The target is the protein TonB: MAQRVSPAQEPRVDRAVGRERYLARLLRLIERQKSYPGAARRRNLEGRVEVSFTISCSGAVTDLQVAGGHGMLRKSARRAVQRALPLPAPPSGVKCPTRVRYRMLFELH

The starting antibody Fv, with VH and VL each numbered sequentially: VH: EVQLVESGGGLVQPGGSLRLSCAASGFEIDISYMHWVRQATGKGLEWVSGINLFGSTSYPDSVKGRFTISRENAKNSLYLQMNSLRAGDTAVYYCARDSFLHLRNLTGMDVWGQGTTVTVSS VL: DIQMTQSPSTLSASVGDRVTITCRASQSVSRFLAWYQQKPGKAPKLLIYKISNLYSGVPSRFSGSGSGTEFTLTISSLQPDDFATYYCKQSNLKETFGQGTKVEIK

All structures and effects on binding described here are computed predictions, not measurements.

## Variant 1

VL N92, in CDR-L3, hydrogen-bonds to the backbone of TonB R48. Should you prioritize VL N92F when choosing which binders to make?

Yes, predicted binding rises, and this becomes the working design. The phenylalanine bonds to R48 backbone to backbone and also rests against TonB E46, G47 and G69. Glycines leave the main chain exposed, which probably gives the ring a flat surface to cover.

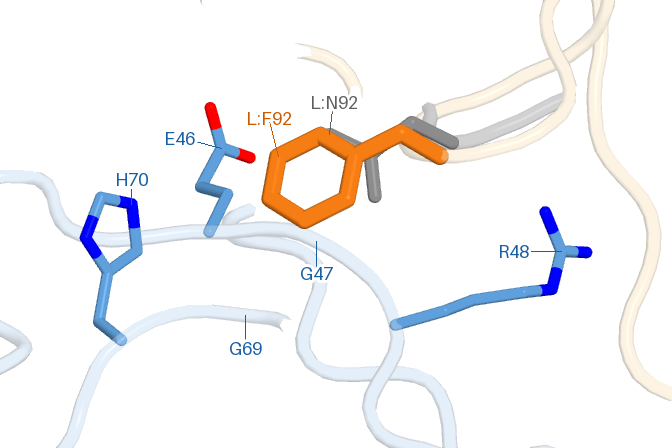
VL N92F, with the old side chain gray, the new one orange, and TonB E46, G47, R48 and G69 blue. In every panel, a dashed line is a polar contact in that particular model; the text goes by what most predictions agree on, which may be fewer bonds.

## Variant 2

Next door, VL L93 lies against TonB E46, G47 and E107. Would you classify VL L93Q as affinity-enhancing, affinity-reducing or neutral?

Affinity-reducing, by prediction, so leucine stays. Glutamine touches and hydrogen-bonds to E46 but gives up G47 and E107. Broad contact seems to matter more here than an added polar bond.

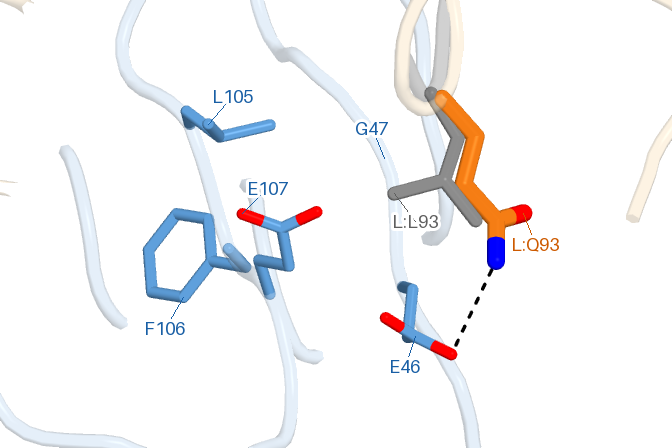
VL L93Q beside TonB E46, G47 and E107.

## Variant 3

VH F54, in CDR-H2, nestles among TonB L27, R28, E31 and Y102, while VH D98, in CDR-H3, forms a salt bridge with TonB R103. Would VH F54D + VH D98G help or hurt the interaction?

It is predicted to hurt badly, and is dropped. No reliable bound structure emerges. Burying a charge in place of a ring and removing a salt bridge could both be costly.

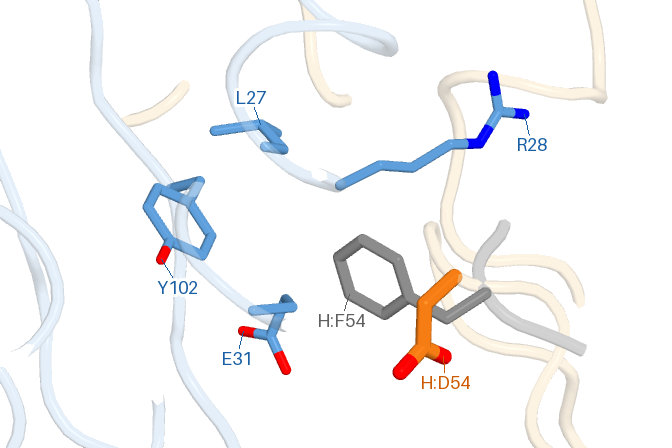
VH F54D with TonB L27, R28, E31 and Y102.

## Variant 4

VL F92 covers TonB E46, G47 and G69 and shares a backbone hydrogen bond with R48. How would you rate VL F92I as a modification?

Harmful to predicted binding, so phenylalanine remains. Isoleucine keeps the backbone bond and leans on R48, but leaves the three loop residues. Hydrophobicity alone is apparently insufficient without the ring's reach and flatness.

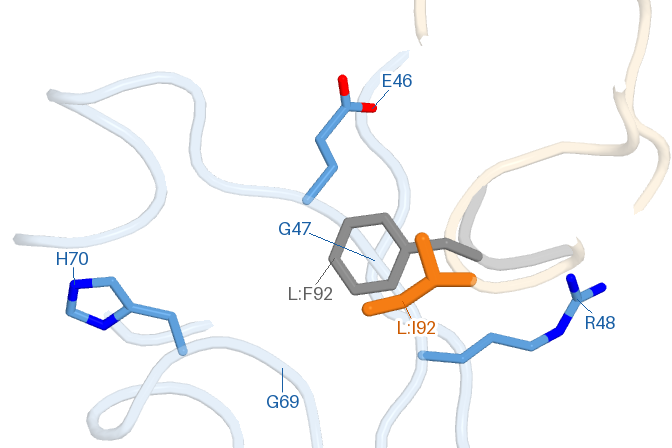
VL F92I near TonB E46, G47, R48 and G69.

## Variant 5

VL S30, in CDR-L1, hydrogen-bonds to the backbone of TonB G69, and VL K50, in CDR-L2, forms a salt bridge with TonB E50. Does VL S30L + VL K50H help or hurt?

It hurts modelled binding, and neither substitution is kept. Leucine only grazes TonB R48, G68 and G69, while histidine hydrogen-bonds to TonB R103. The salt bridges from VL K50 to E50 and from VH D98 to R103 both disappear, which may outweigh the new contacts.

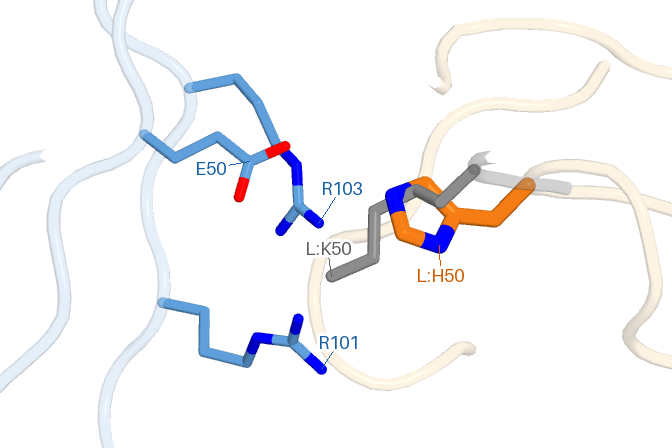
VL K50H with TonB E50, R101 and R103.

## Variant 6

VH L53, in CDR-H2, touches TonB A24 and bonds through its backbone to R28. VL F32, in CDR-L1, sits against TonB R48, V49 and R103. Would you expect VH L53Y + VL F32R to destabilise the complex?

Yes, severe destabilisation is predicted, and the working design stands. The antibody cannot be placed with confidence, so no contacts explain the result. Tyrosine might crowd the TonB helix, and the new arginine might be repelled by R48 and R103.

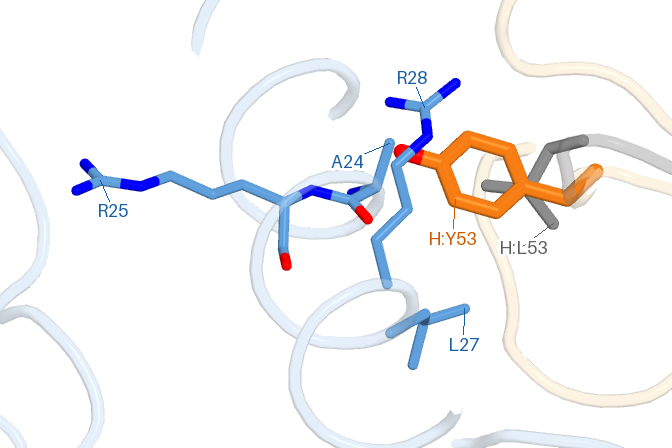
VH L53Y, laid onto the earlier design's pose, near TonB A24, L27 and R28.

## Variant 7

VH L53 still meets TonB A24 and R28, and the backbone of VL S91, in CDR-L3, bonds to TonB R48. Should you prioritize VH L53W + VL S91W?

No, set it aside, as predicted binding falls sharply. Both backbone bonds survive, and VL W91 adds contact with R48. VH W53, however, shifts to TonB L27 and Y102, while VH F54 and VH F100 lose touch with Y102. The extra bulk may displace useful packing, though neither substitution is tested alone.

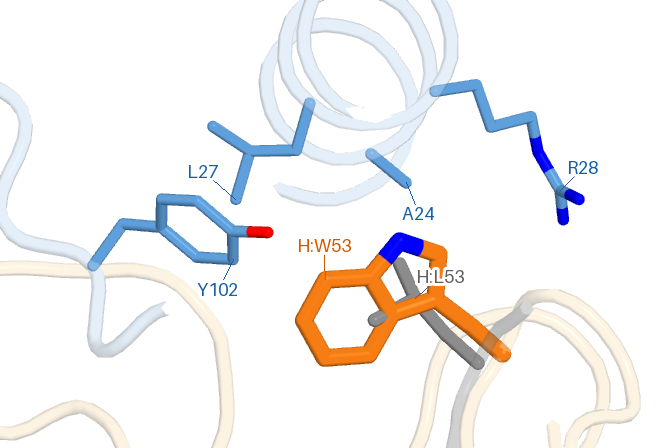
VH L53W among TonB A24, L27, R28 and Y102.

## Variant 8

VH F54 contacts TonB L27, R28, E31 and Y102, and VL E95, in CDR-L3, makes a salt bridge with TonB R48. Is VH F54V + VL E95R affinity-enhancing, affinity-reducing or neutral?

Strongly affinity-reducing in the prediction, so it is discarded. The bound arrangement is too uncertain to read. Valine plausibly underfills the ring's space, while the charge reversal would set one arginine against another.

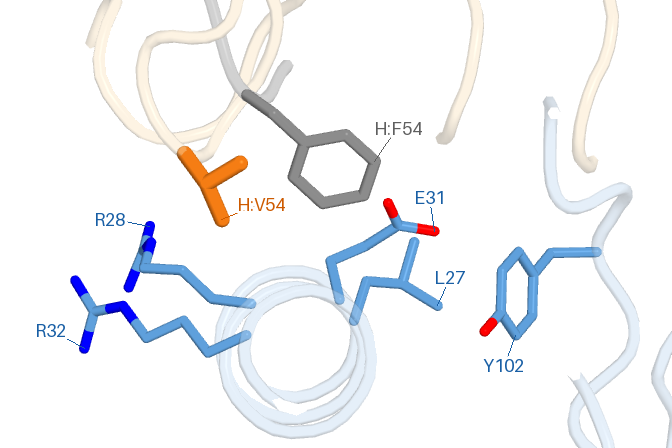
VH F54V with TonB L27, R28, E31 and Y102.

## Variant 9

The ring of VH F54 spans TonB helix residues L27, R28 and E31 and strand residue Y102. Would VH F54S alone help or hurt the interaction?

It is computed to hurt, so the ring stays. Serine makes no lasting contact, and VH L53 loses its backbone bond to R28 while gaining contact with L27. This single substitution suggests that the ring anchors CDR-H2 against the helix.

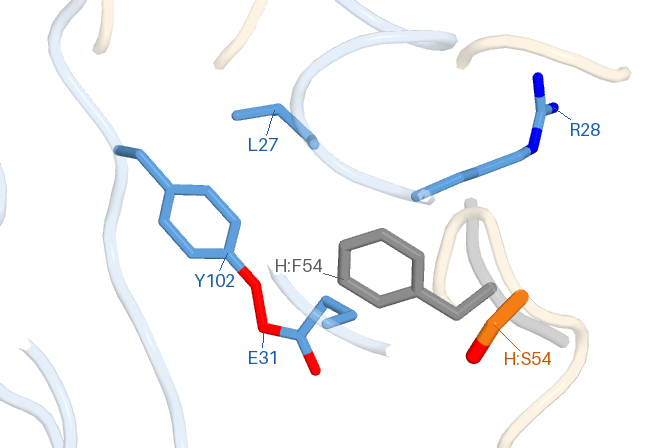
VH F54S facing TonB L27, R28, E31 and Y102.

## Variant 10

VH F100, in CDR-H3, touches TonB L27, R101, Y102 and R103, while VL S30 bonds to the backbone of TonB G69. How would you rate VH F100P + VL S30Y?

Beneficial, according to the prediction, and both enter the working design. Tyrosine lies over TonB G68 and G69 and hydrogen-bonds to H70. Proline has no persistent contact, but neighbouring VH S99 gains a hydrogen bond to R103. The benefit could come from another ring covering glycines, from a reshaped CDR-H3, or from both.

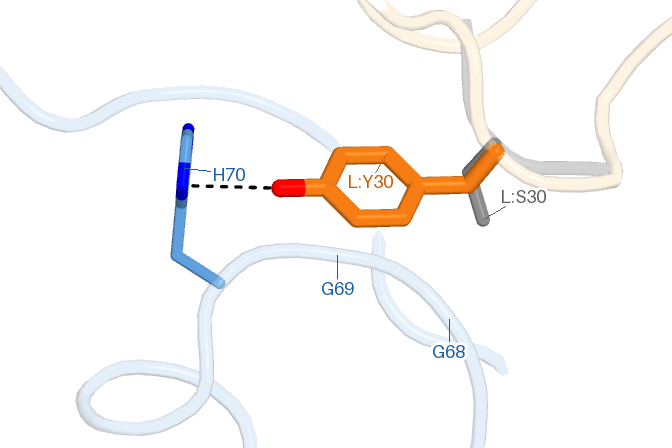
VL S30Y beside TonB G68, G69 and H70.

## Variant 11

VH N105, in CDR-H3, rests on TonB R101, and VL R31, in CDR-L1, forms a salt bridge with TonB E50. Does VH N105D + VL R31G help or hurt?

It helps predicted binding, and both are carried forward. Aspartate adds a salt bridge to R101, despite lying near the negative E50, and VH H102 gains a backbone bond to TonB E20. Glycine gives up the bridge to E50. The new charge pair may outweigh these costs, but the substitutions' effects cannot be separated.

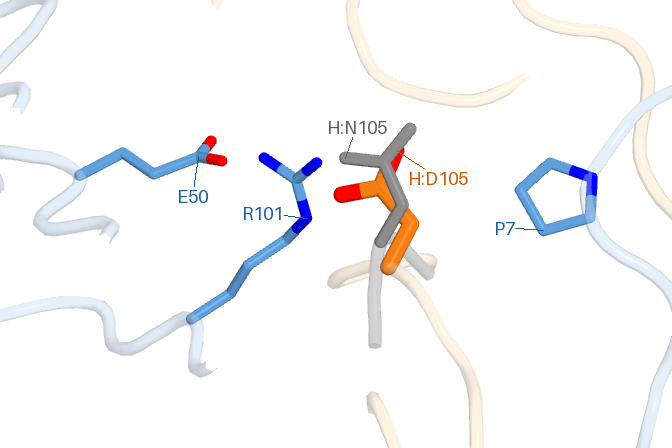
VH N105D near TonB E50 and R101, with the old binder laid onto the new pose.

## Variant 12

VH R104, in CDR-H3, hydrogen-bonds through its backbone to TonB R101. Would you expect VH R104N to destabilise the complex?

No, modelled stability stays about the same, and the working design keeps arginine. Asparagine touches TonB R99 and bonds to its backbone, but VH D105 loses its packing and salt bridge with R101. Gain and loss may roughly cancel.

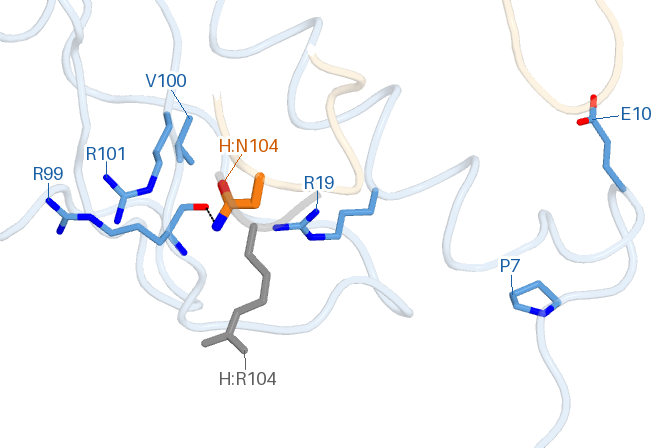
VH R104N with TonB R99, V100 and R101.

## Variant 13

VH Y33, in CDR-H1, only brushes TonB L27, Y102 and R103. Should you prioritize VH Y33L?

There is no particular reason to, since predicted binding is essentially unchanged, and tyrosine is retained. Leucine finds no consistent contact, and there was probably little to lose.

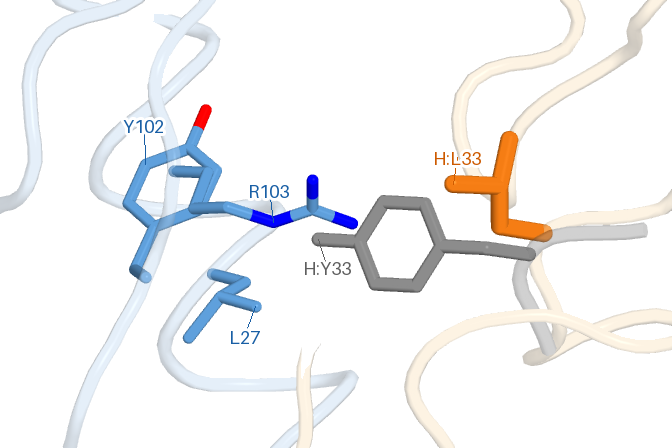
VH Y33L near TonB L27, Y102 and R103.

## Variant 14

VH L53 meets TonB A24 and R28, and VH F54 meets TonB L27, R28, E31 and Y102. Would you classify VH L53R + VH F54Y as affinity-enhancing, affinity-reducing or neutral?

Affinity-reducing by a large predicted margin, so the pair is rejected. Arginine scarcely reaches L27, and tyrosine misses Y102. VH D30 also loses its backbone bond to R28, and VH I31 its contact with A24. A positive charge near R28, the added hydroxyl, or both may loosen the hold on the helix.

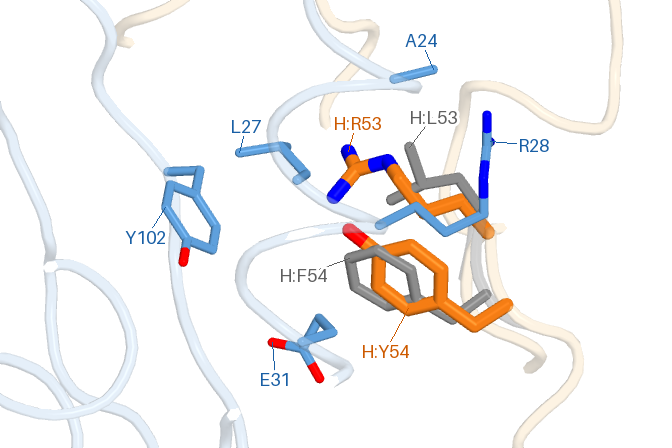
VH L53R + VH F54Y with TonB A24, L27, R28, E31 and Y102.

## Variant 15

VL F32 lies against TonB R48, V49 and R103, and VL F92 against TonB E46, G47, R48 and G69. Would VL F32K + VL F92Y help or hurt the interaction?

It is expected to hurt greatly, and is not adopted. Tyrosine preserves the old ring's contacts and adds a bond to the E46 backbone, whereas lysine retains only R48. VL Y30 also loses its bond to TonB H70. Lysine beside two target arginines is the likelier culprit, though that remains an inference.

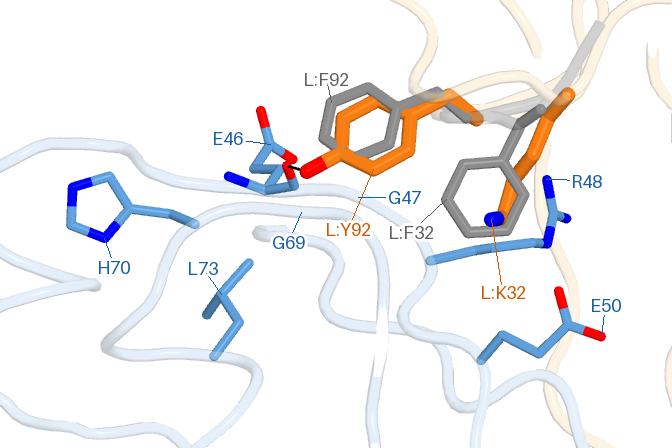
VL F32K + VL F92Y near TonB E46, G47, R48, G69 and H70.

## What the predictions favor

The best design carries VH F100P + VH N105D + VL S30Y + VL R31G + VL N92F and is predicted to bind far better than the start: VH: EVQLVESGGGLVQPGGSLRLSCAASGFEIDISYMHWVRQATGKGLEWVSGINLFGSTSYPDSVKGRFTISRENAKNSLYLQMNSLRAGDTAVYYCARDSPLHLRDLTGMDVWGQGTTVTVSS VL: DIQMTQSPSTLSASVGDRVTITCRASQSVYGFLAWYQQKPGKAPKLLIYKISNLYSGVPSRFSGSGSGTEFTLTISSLQPDDFATYYCKQSFLKETFGQGTKVEIK

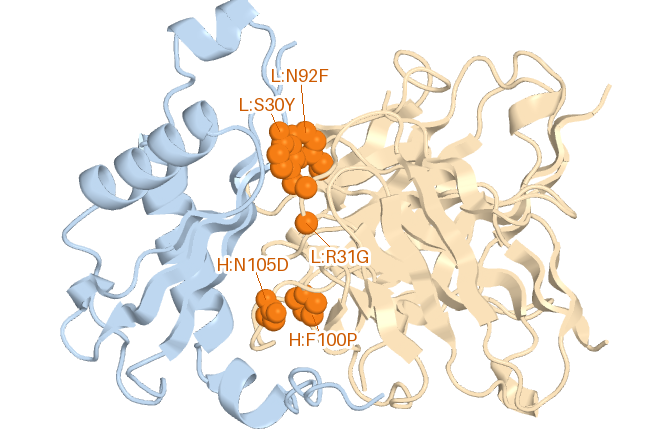
The final complex, with TonB pale blue, the antibody pale orange, and side chains that differ from the start as orange spheres.

The predictions favor aromatic rings at two sites. Phenylalanine at VH 54 links the TonB helix to Y102, and phenylalanine at VL 92 covers the loops around TonB G47 and G69. Single substitutions support both, along with leucine over glutamine at VL 93.

Paired substitutions give less certain support to tyrosine at VL 30 over the target's glycines, phenylalanine at VL 32, and leucine at VH 53. They also point to complementary charges, with VH D105 facing TonB R101, VL E95 facing TonB R48, and VL K50 facing TonB E50. Not every contact is essential, since VH F100 and VL R31 are both replaced in improved designs.

The predictions argue against shrinking VH F54, putting bulkier residues at VH 53, and bringing positive charge near TonB R48 and R103.